Reading the interface of a minibinder for LAMTOR3

The target is the Ragulator complex protein LAMTOR3 homolog from Neoptera: MVDDLRKYLNHLLEKVNGLHCILITDRDGVPLVRAVTERAPPLALRPNFISTFGMATDQASKLGLGRNKTIISMYSSYQVVQMSKLPLVITFIGSDNCNTGHILSLESQIEPFLKDLEVVVADAP

The starting design is a 67-residue minibinder: SVLENYAELAGDPKYTIEFQNEGLKSPIPFAVGGPEALKKALKDNFPDLSDEDAQEIVDAAIKLFSS

In silico complex, binder last:
Amino acid sequence: MVDDLRKYLNHLLEKVNGLHCILITDRDGVPLVRAVTERAPPLALRPNFISTFGMATDQASKLGLGRNKTIISMYSSYQVVQMSKLPLVITFIGSDNCNTGHILSLESQIEPFLKDLEVVVADAP
Amino acid sequence: SVLENYAELAGDPKYTIEFQNEGLKSPIPFAVGGPEALKKALKDNFPDLSDEDAQEIVDAAIKLFSS
Repeated sequence: MVDDLRKYLNHLLEKVNGLHCILITDRDGVPLVRAVTERAPPLALRPNFISTFGMATDQASKLGLGRNKTIISMYSSYQVVQMSKLPLVITFIGSDNCNTGHILSLESQIEPFLKDLEVVVADAP
Repeated sequence: SVLENYAELAGDPKYTIEFQNEGLKSPIPFAVGGPEALKKALKDNFPDLSDEDAQEIVDAAIKLFSS
């Protein structure tokens, strides 16, 4: 289950030019599944950065503009796309040249694997 | 703060942050370049948004993201 998902995520990193990292975490940024290449920027992998999404998505949902689903951060040399798939969060890290629309399209390809992972997280008393 | 965490990785004054919320047709830019930059981005992306409504969104964002 988790190992199959990790293998699939590594396949996606090879398939999508410029994609460096896919993380699946809980809402606090604790990693559940991790696929990372050597090109991933170390600062973007810091736990304080990854965990920022939980507070950011909650705050963005309080603006009176509907519920937040995705936050996209574009920097000079890389981009970070974080998606709310509660109770899980998907984080993508790619180069500035990586096609953002292609990254966004990966959500539907990963989503079937998340249902099995959500069950495992929910059963963990 | 949320803005400070995202800004730490910027190191570059030309970064952008966008929100994609349910029920919106287009993303909301959230530039960390300060309240005036955010307000300008909101009005540029939503031309029918009144100055007062744009300012309310900016004020709420400052309050929520600075705490």

The site has three parts. A helical face of the target, including F49, T52, M55 and A56, meets the binder's first helix. The target strand from K69 to M74 pairs with the binder's first strand, which ends beside the target loop from G64 to N68.

All structures and outcomes here come from computation, not from experiment. Each trial mutates the template, meaning the best binder so far, and is judged against it.

Trial 1. What does Y6I/Q20L do in the first helix and strand?

Result: The modelled interface deteriorates, and the template stays. Binder Y6 lies against target F49, T52 and A56 and hydrogen-bonds to Q82, while binder Q20 pairs through its backbone with target K69 and T70. The variant cannot be placed reliably. Losing the tyrosine's ring and hydroxyl is a plausible cause, though neither mutation is isolated.

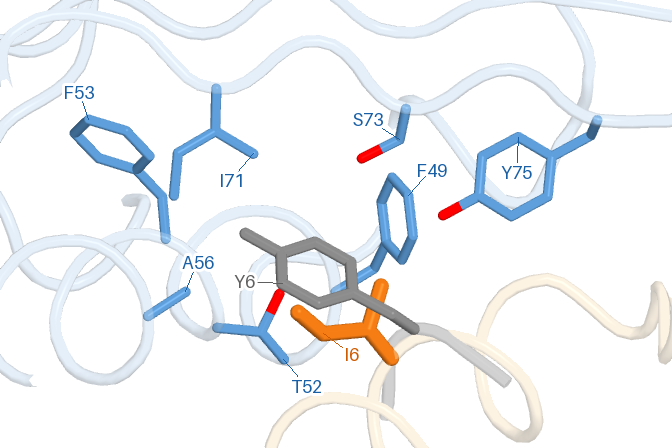
Y6I near target F49, T52 and A56, with the old side chain gray, the new one orange and target residues blue. Dashes in these pictures mark polar contacts in a single prediction; some don't hold up in repeat predictions, and the text doesn't count them.

Trial 2. How does L9Y/Q20L/N21Y fare?

Result: It is predicted to diminish binding and is dropped. Binder L9 touches target L43, A44, F49 and Y75. At the strand's end, binder N21 hydrogen-bonds to target N68 and the backbone of A60, L65 and G66. The new pose is uncertain, but a bulky tyrosine probably cannot reproduce that small amide's bonds.

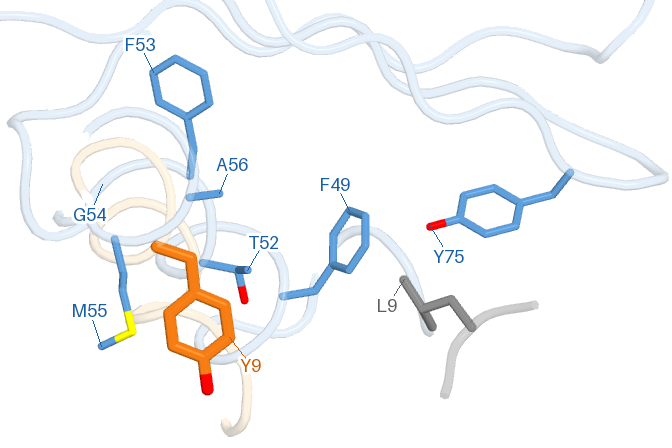
L9Y laid onto the template's pose, near target F49, T52 and Y75.

Trial 3. What happens with V2L/N5M, both in the first helix?

Result: Predicted binding diminishes, so neither is kept. Binder V2 rests on target M55 and A56, and binder N5 hydrogen-bonds to target T52. Methionine lacks that amide and leucine branches differently from valine, but without a dependable pose the cause remains open.

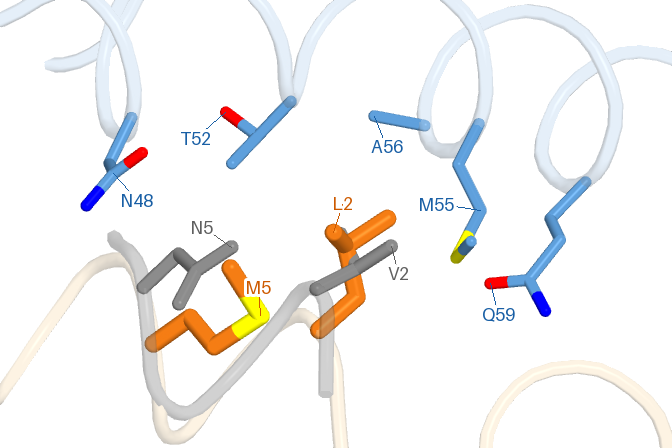
V2L/N5M beside target T52, M55 and A56.

Trial 4. What follows from V2I/E18Y/G23K?

Result: The modelled interface improves, and this becomes the template. Binder I2 keeps valine's contacts and also reaches target Q59. Binder Y18 retains the backbone bond to target I72 and now lies against I72 and M74, nonpolar partners suited to a ring. In the following loop, binder K23 pairs with the backbone of target L65 and touches G66, where glycine had no lasting contact. Any of the three may contribute.

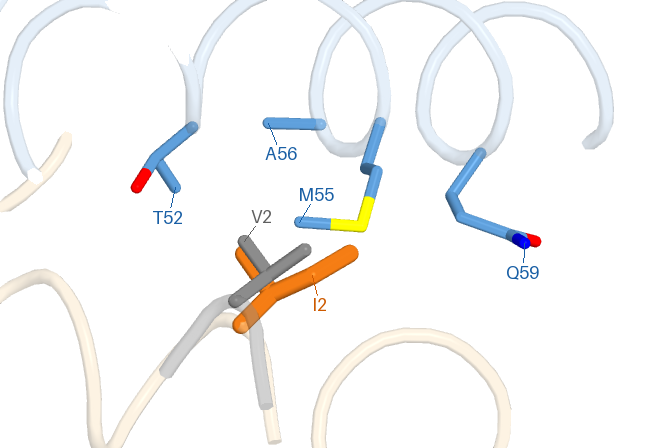
V2I with target M55, A56 and Q59.

Trial 5. What is the effect of I17S/N21D in the first strand?

Result: The modelled interface deteriorates sharply, and the template stands. No trustworthy pose emerges. Serine shortens a side chain that touched target S73. Aspartate cannot donate hydrogen bonds as binder N21 does, so it probably suits the target loop's backbone poorly.

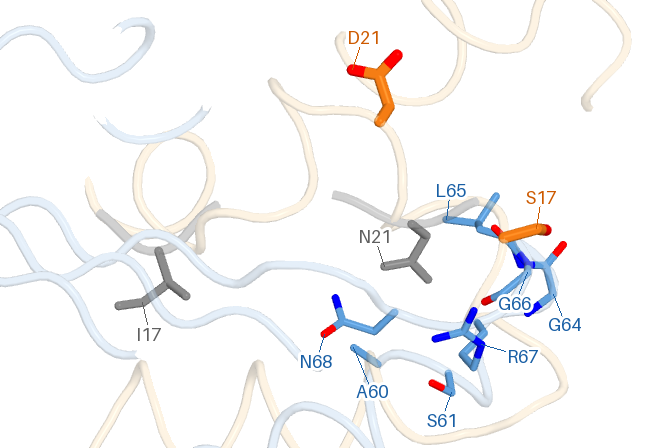
I17S/N21D laid onto the template's pose, with target A60, G66 and N68.

Trial 6. Where does A10G/Q20L/L38F lead?

Result: It is predicted to boost binding, and all three carry forward. Binder G10 trades alanine's contact with target Y75 for a backbone hydrogen bond to Y78. Binder L20 preserves the strand pairing and leans on target T70, while binder F38, in the second helix, just grazes target L63. Credit cannot be divided, but Q20L now looks a less likely cause of the setbacks in trials 1 and 2.

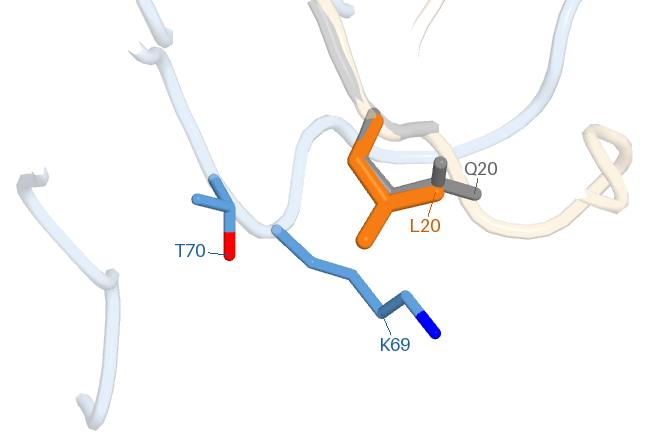
Q20L next to target K69 and T70.

Trial 7. How does the design respond to Y15V/F46L, both in loops?

Result: The modelled interface improves, giving a new template. Binder V15 keeps the contact with target Y75 and adds S73, while binder L46 only brushes target L65, where phenylalanine sat closer. Binder Y6 also gains a hydrogen bond to target Q82. The smaller residues may let their neighbours settle better.

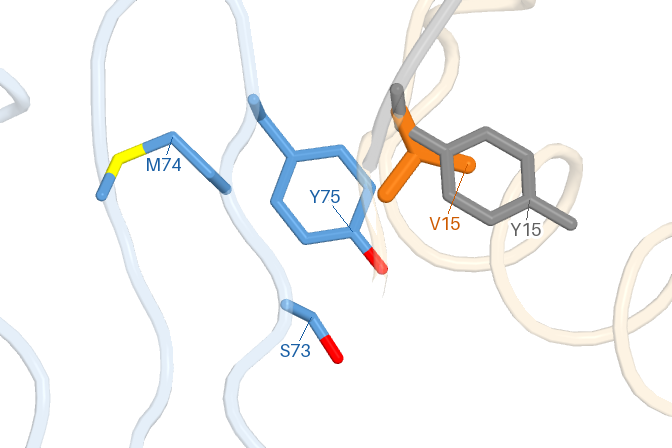
Y15V alongside target S73, M74 and Y75.

Trial 8. What about E22D/K23E/F65K?

Result: The set is predicted to diminish binding and is discarded. Binder D22 and E23 maintain the backbone pairing with the target loop, and D22 forms a salt bridge with target K69. In the third helix, however, binder K65 loses phenylalanine's contacts with target Q59 and A60. That lost packing may outweigh the new charge pair.

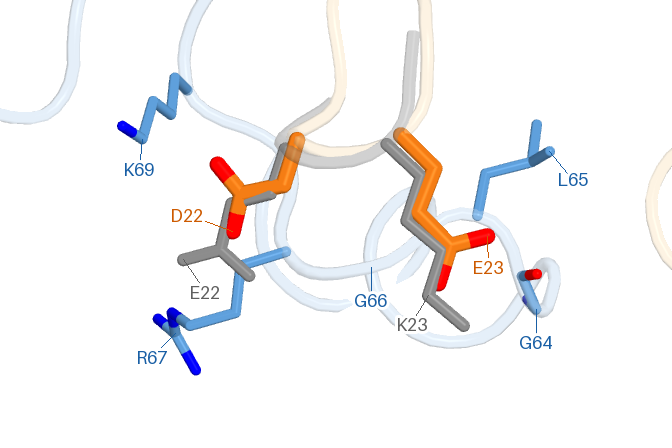
E22D/K23E with target L65, G66, R67 and K69.

Trial 9. What comes of Y6H/T16M/L64H?

Result: Predicted binding diminishes greatly, and the template is unchanged. Binder H6 finds hydrogen bonds to target S73 and Y75 but gives up T52, A56, I71 and Q82. Binder M16 keeps its backbone bond to target M74, and binder H64 adds a hydrogen bond to target Q59. Together with trial 1, this suggests that position 6 needs tyrosine's reach.

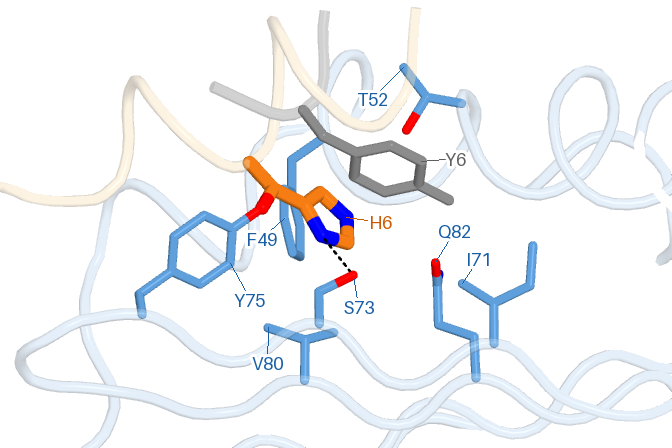
Y6H among target F49, T52, S73, Y75 and Q82.

Trial 10. How does L9Y/I62V compare?

Result: The modelled interface holds about level, and the pair is not adopted. Binder Y9 still touches target N48 and F49, though it loses R46 and T52. Binder position 62 has no steady contact either way. This tolerance of Y9 points further toward N21Y as the trouble in trial 2.

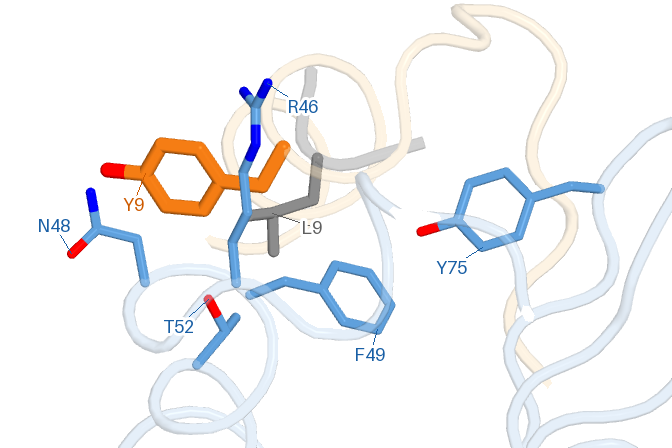
L9Y near target R46, N48, F49 and T52.

Trial 11. What does L20Y do alone?

Result: The modelled interface deteriorates severely, so leucine stays. Binder Y20 keeps the strand pairing and reaches target L104, but no longer packs against K69. Next door, binder N21 exchanges its hydrogen bond to target A60 for one to L65. These modest shifts do not clearly explain so large a loss.

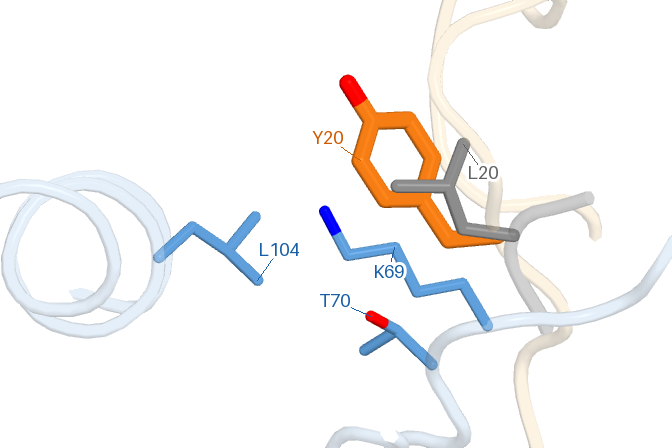
L20Y with target K69, T70 and L104.

Trial 12. What happens under I2N/N21H/E22K?

Result: It is predicted to diminish binding steeply and is left behind. The pose is unresolved. Asparagine puts a polar group where binder I2 met target M55 and A56, histidine replaces the N21 amide, and lysine brings positive charge near target R67 and K69. Each could hurt.

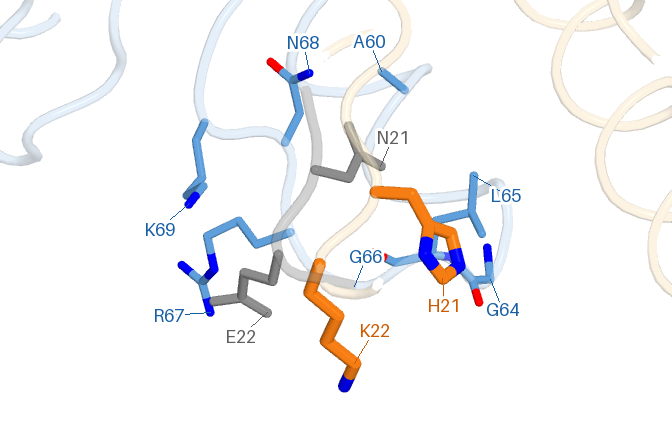
N21H/E22K laid onto the template's pose, beside target R67, N68 and K69.

Trial 13. How does I17L/V32A turn out?

Result: The modelled interface improves, and both join the template. Binder L17 touches target S73 as isoleucine did, and binder loop position 32 remains off the interface. Elsewhere, binder L42 gains contact with target L65, and binder F65 with target A56, so the benefit may be indirect.

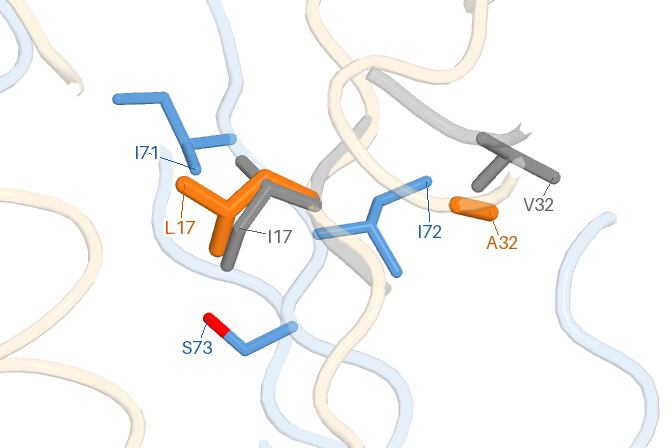
I17L/V32A with target I71, I72 and S73.

Trial 14. What does the loop mutation A31G bring?

Result: It is predicted to boost binding and is carried forward. Neither residue makes a lasting target contact, so the contacts offer no explanation. Glycine's flexibility might ease the binder's loop.

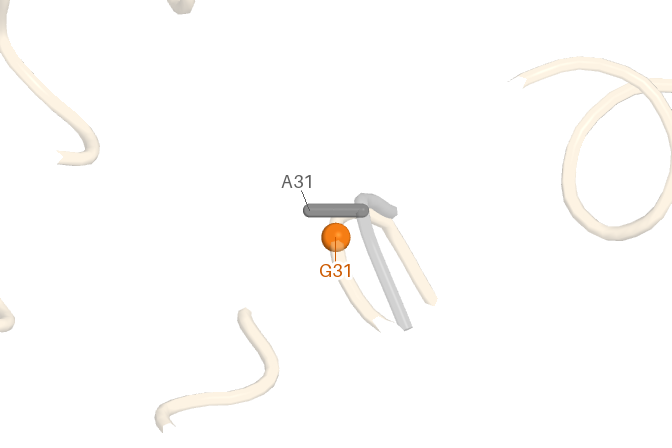
A31G, with no target residue near enough to draw.

Trial 15. What follows from Y18T in the first strand?

Result: The modelled interface deteriorates greatly, and tyrosine is retained. The binder shifts: T18 leaves target I72 and pairs with K69 and T70, formerly the partners of binder L20. The strand appears to slip by two residues, suggesting that the side chain at 18 helps set its register.

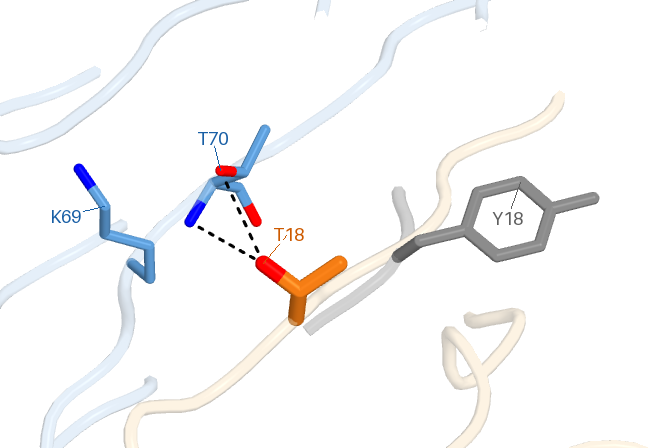
Y18T with the old binder laid onto the new pose, beside target K69 and T70.

Trial 16. How does L20F fare?

Result: Predicted binding is essentially unchanged, and the template keeps leucine. Binder F20 preserves the backbone pairing and touches target K69 as well as T70. Since a ring is tolerated, the loss in trial 11 may stem from tyrosine's hydroxyl, although the templates differ.

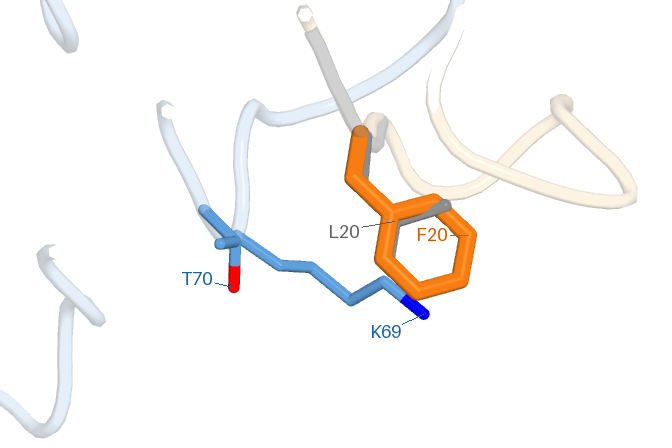
L20F next to target K69 and T70.

The best design overall comes from trial 14: SILENYAELGGDPKVTLYFLNEKLKSPIPFGAGGPEAFKKALKDNLPDLSDEDAQEIVDAAIKLFSS

It carries V2I/A10G/Y15V/I17L/E18Y/Q20L/G23K/A31G/V32A/L38F/F46L. Its interface is modelled with confidence and improves greatly on the start.

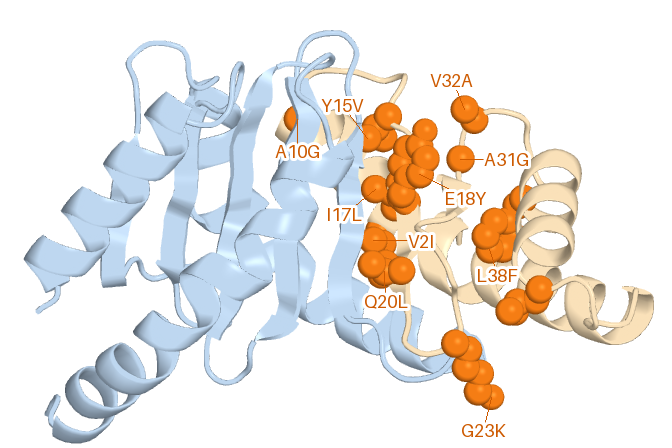
The final complex, with the target pale blue, the binder pale orange and side chains that differ from the start as orange spheres.

The predictions favor a binder strand whose positions 16, 18 and 20 pair with target M74, I72 and K69 to T70, with binder 22 and 23 continuing along the target loop. They prefer tyrosine at 18, leucine or phenylalanine at 20, and apparently a nonpolar residue at 17 and a hydrogen-bonding asparagine at 21. Against the target's helical face, they favor nonpolar bulk at binder 2 and 65 and tyrosine at 6, while 9 accepts leucine or tyrosine. Away from the interface, they prefer glycine at 31.

The clearest things to avoid are threonine at 18 and tyrosine at 20, each tested alone. Replacing binder Y6 or N21, or putting polar residues at 2, 17 or 65, also accompanies weaker predicted binding, though that evidence comes from combined mutations.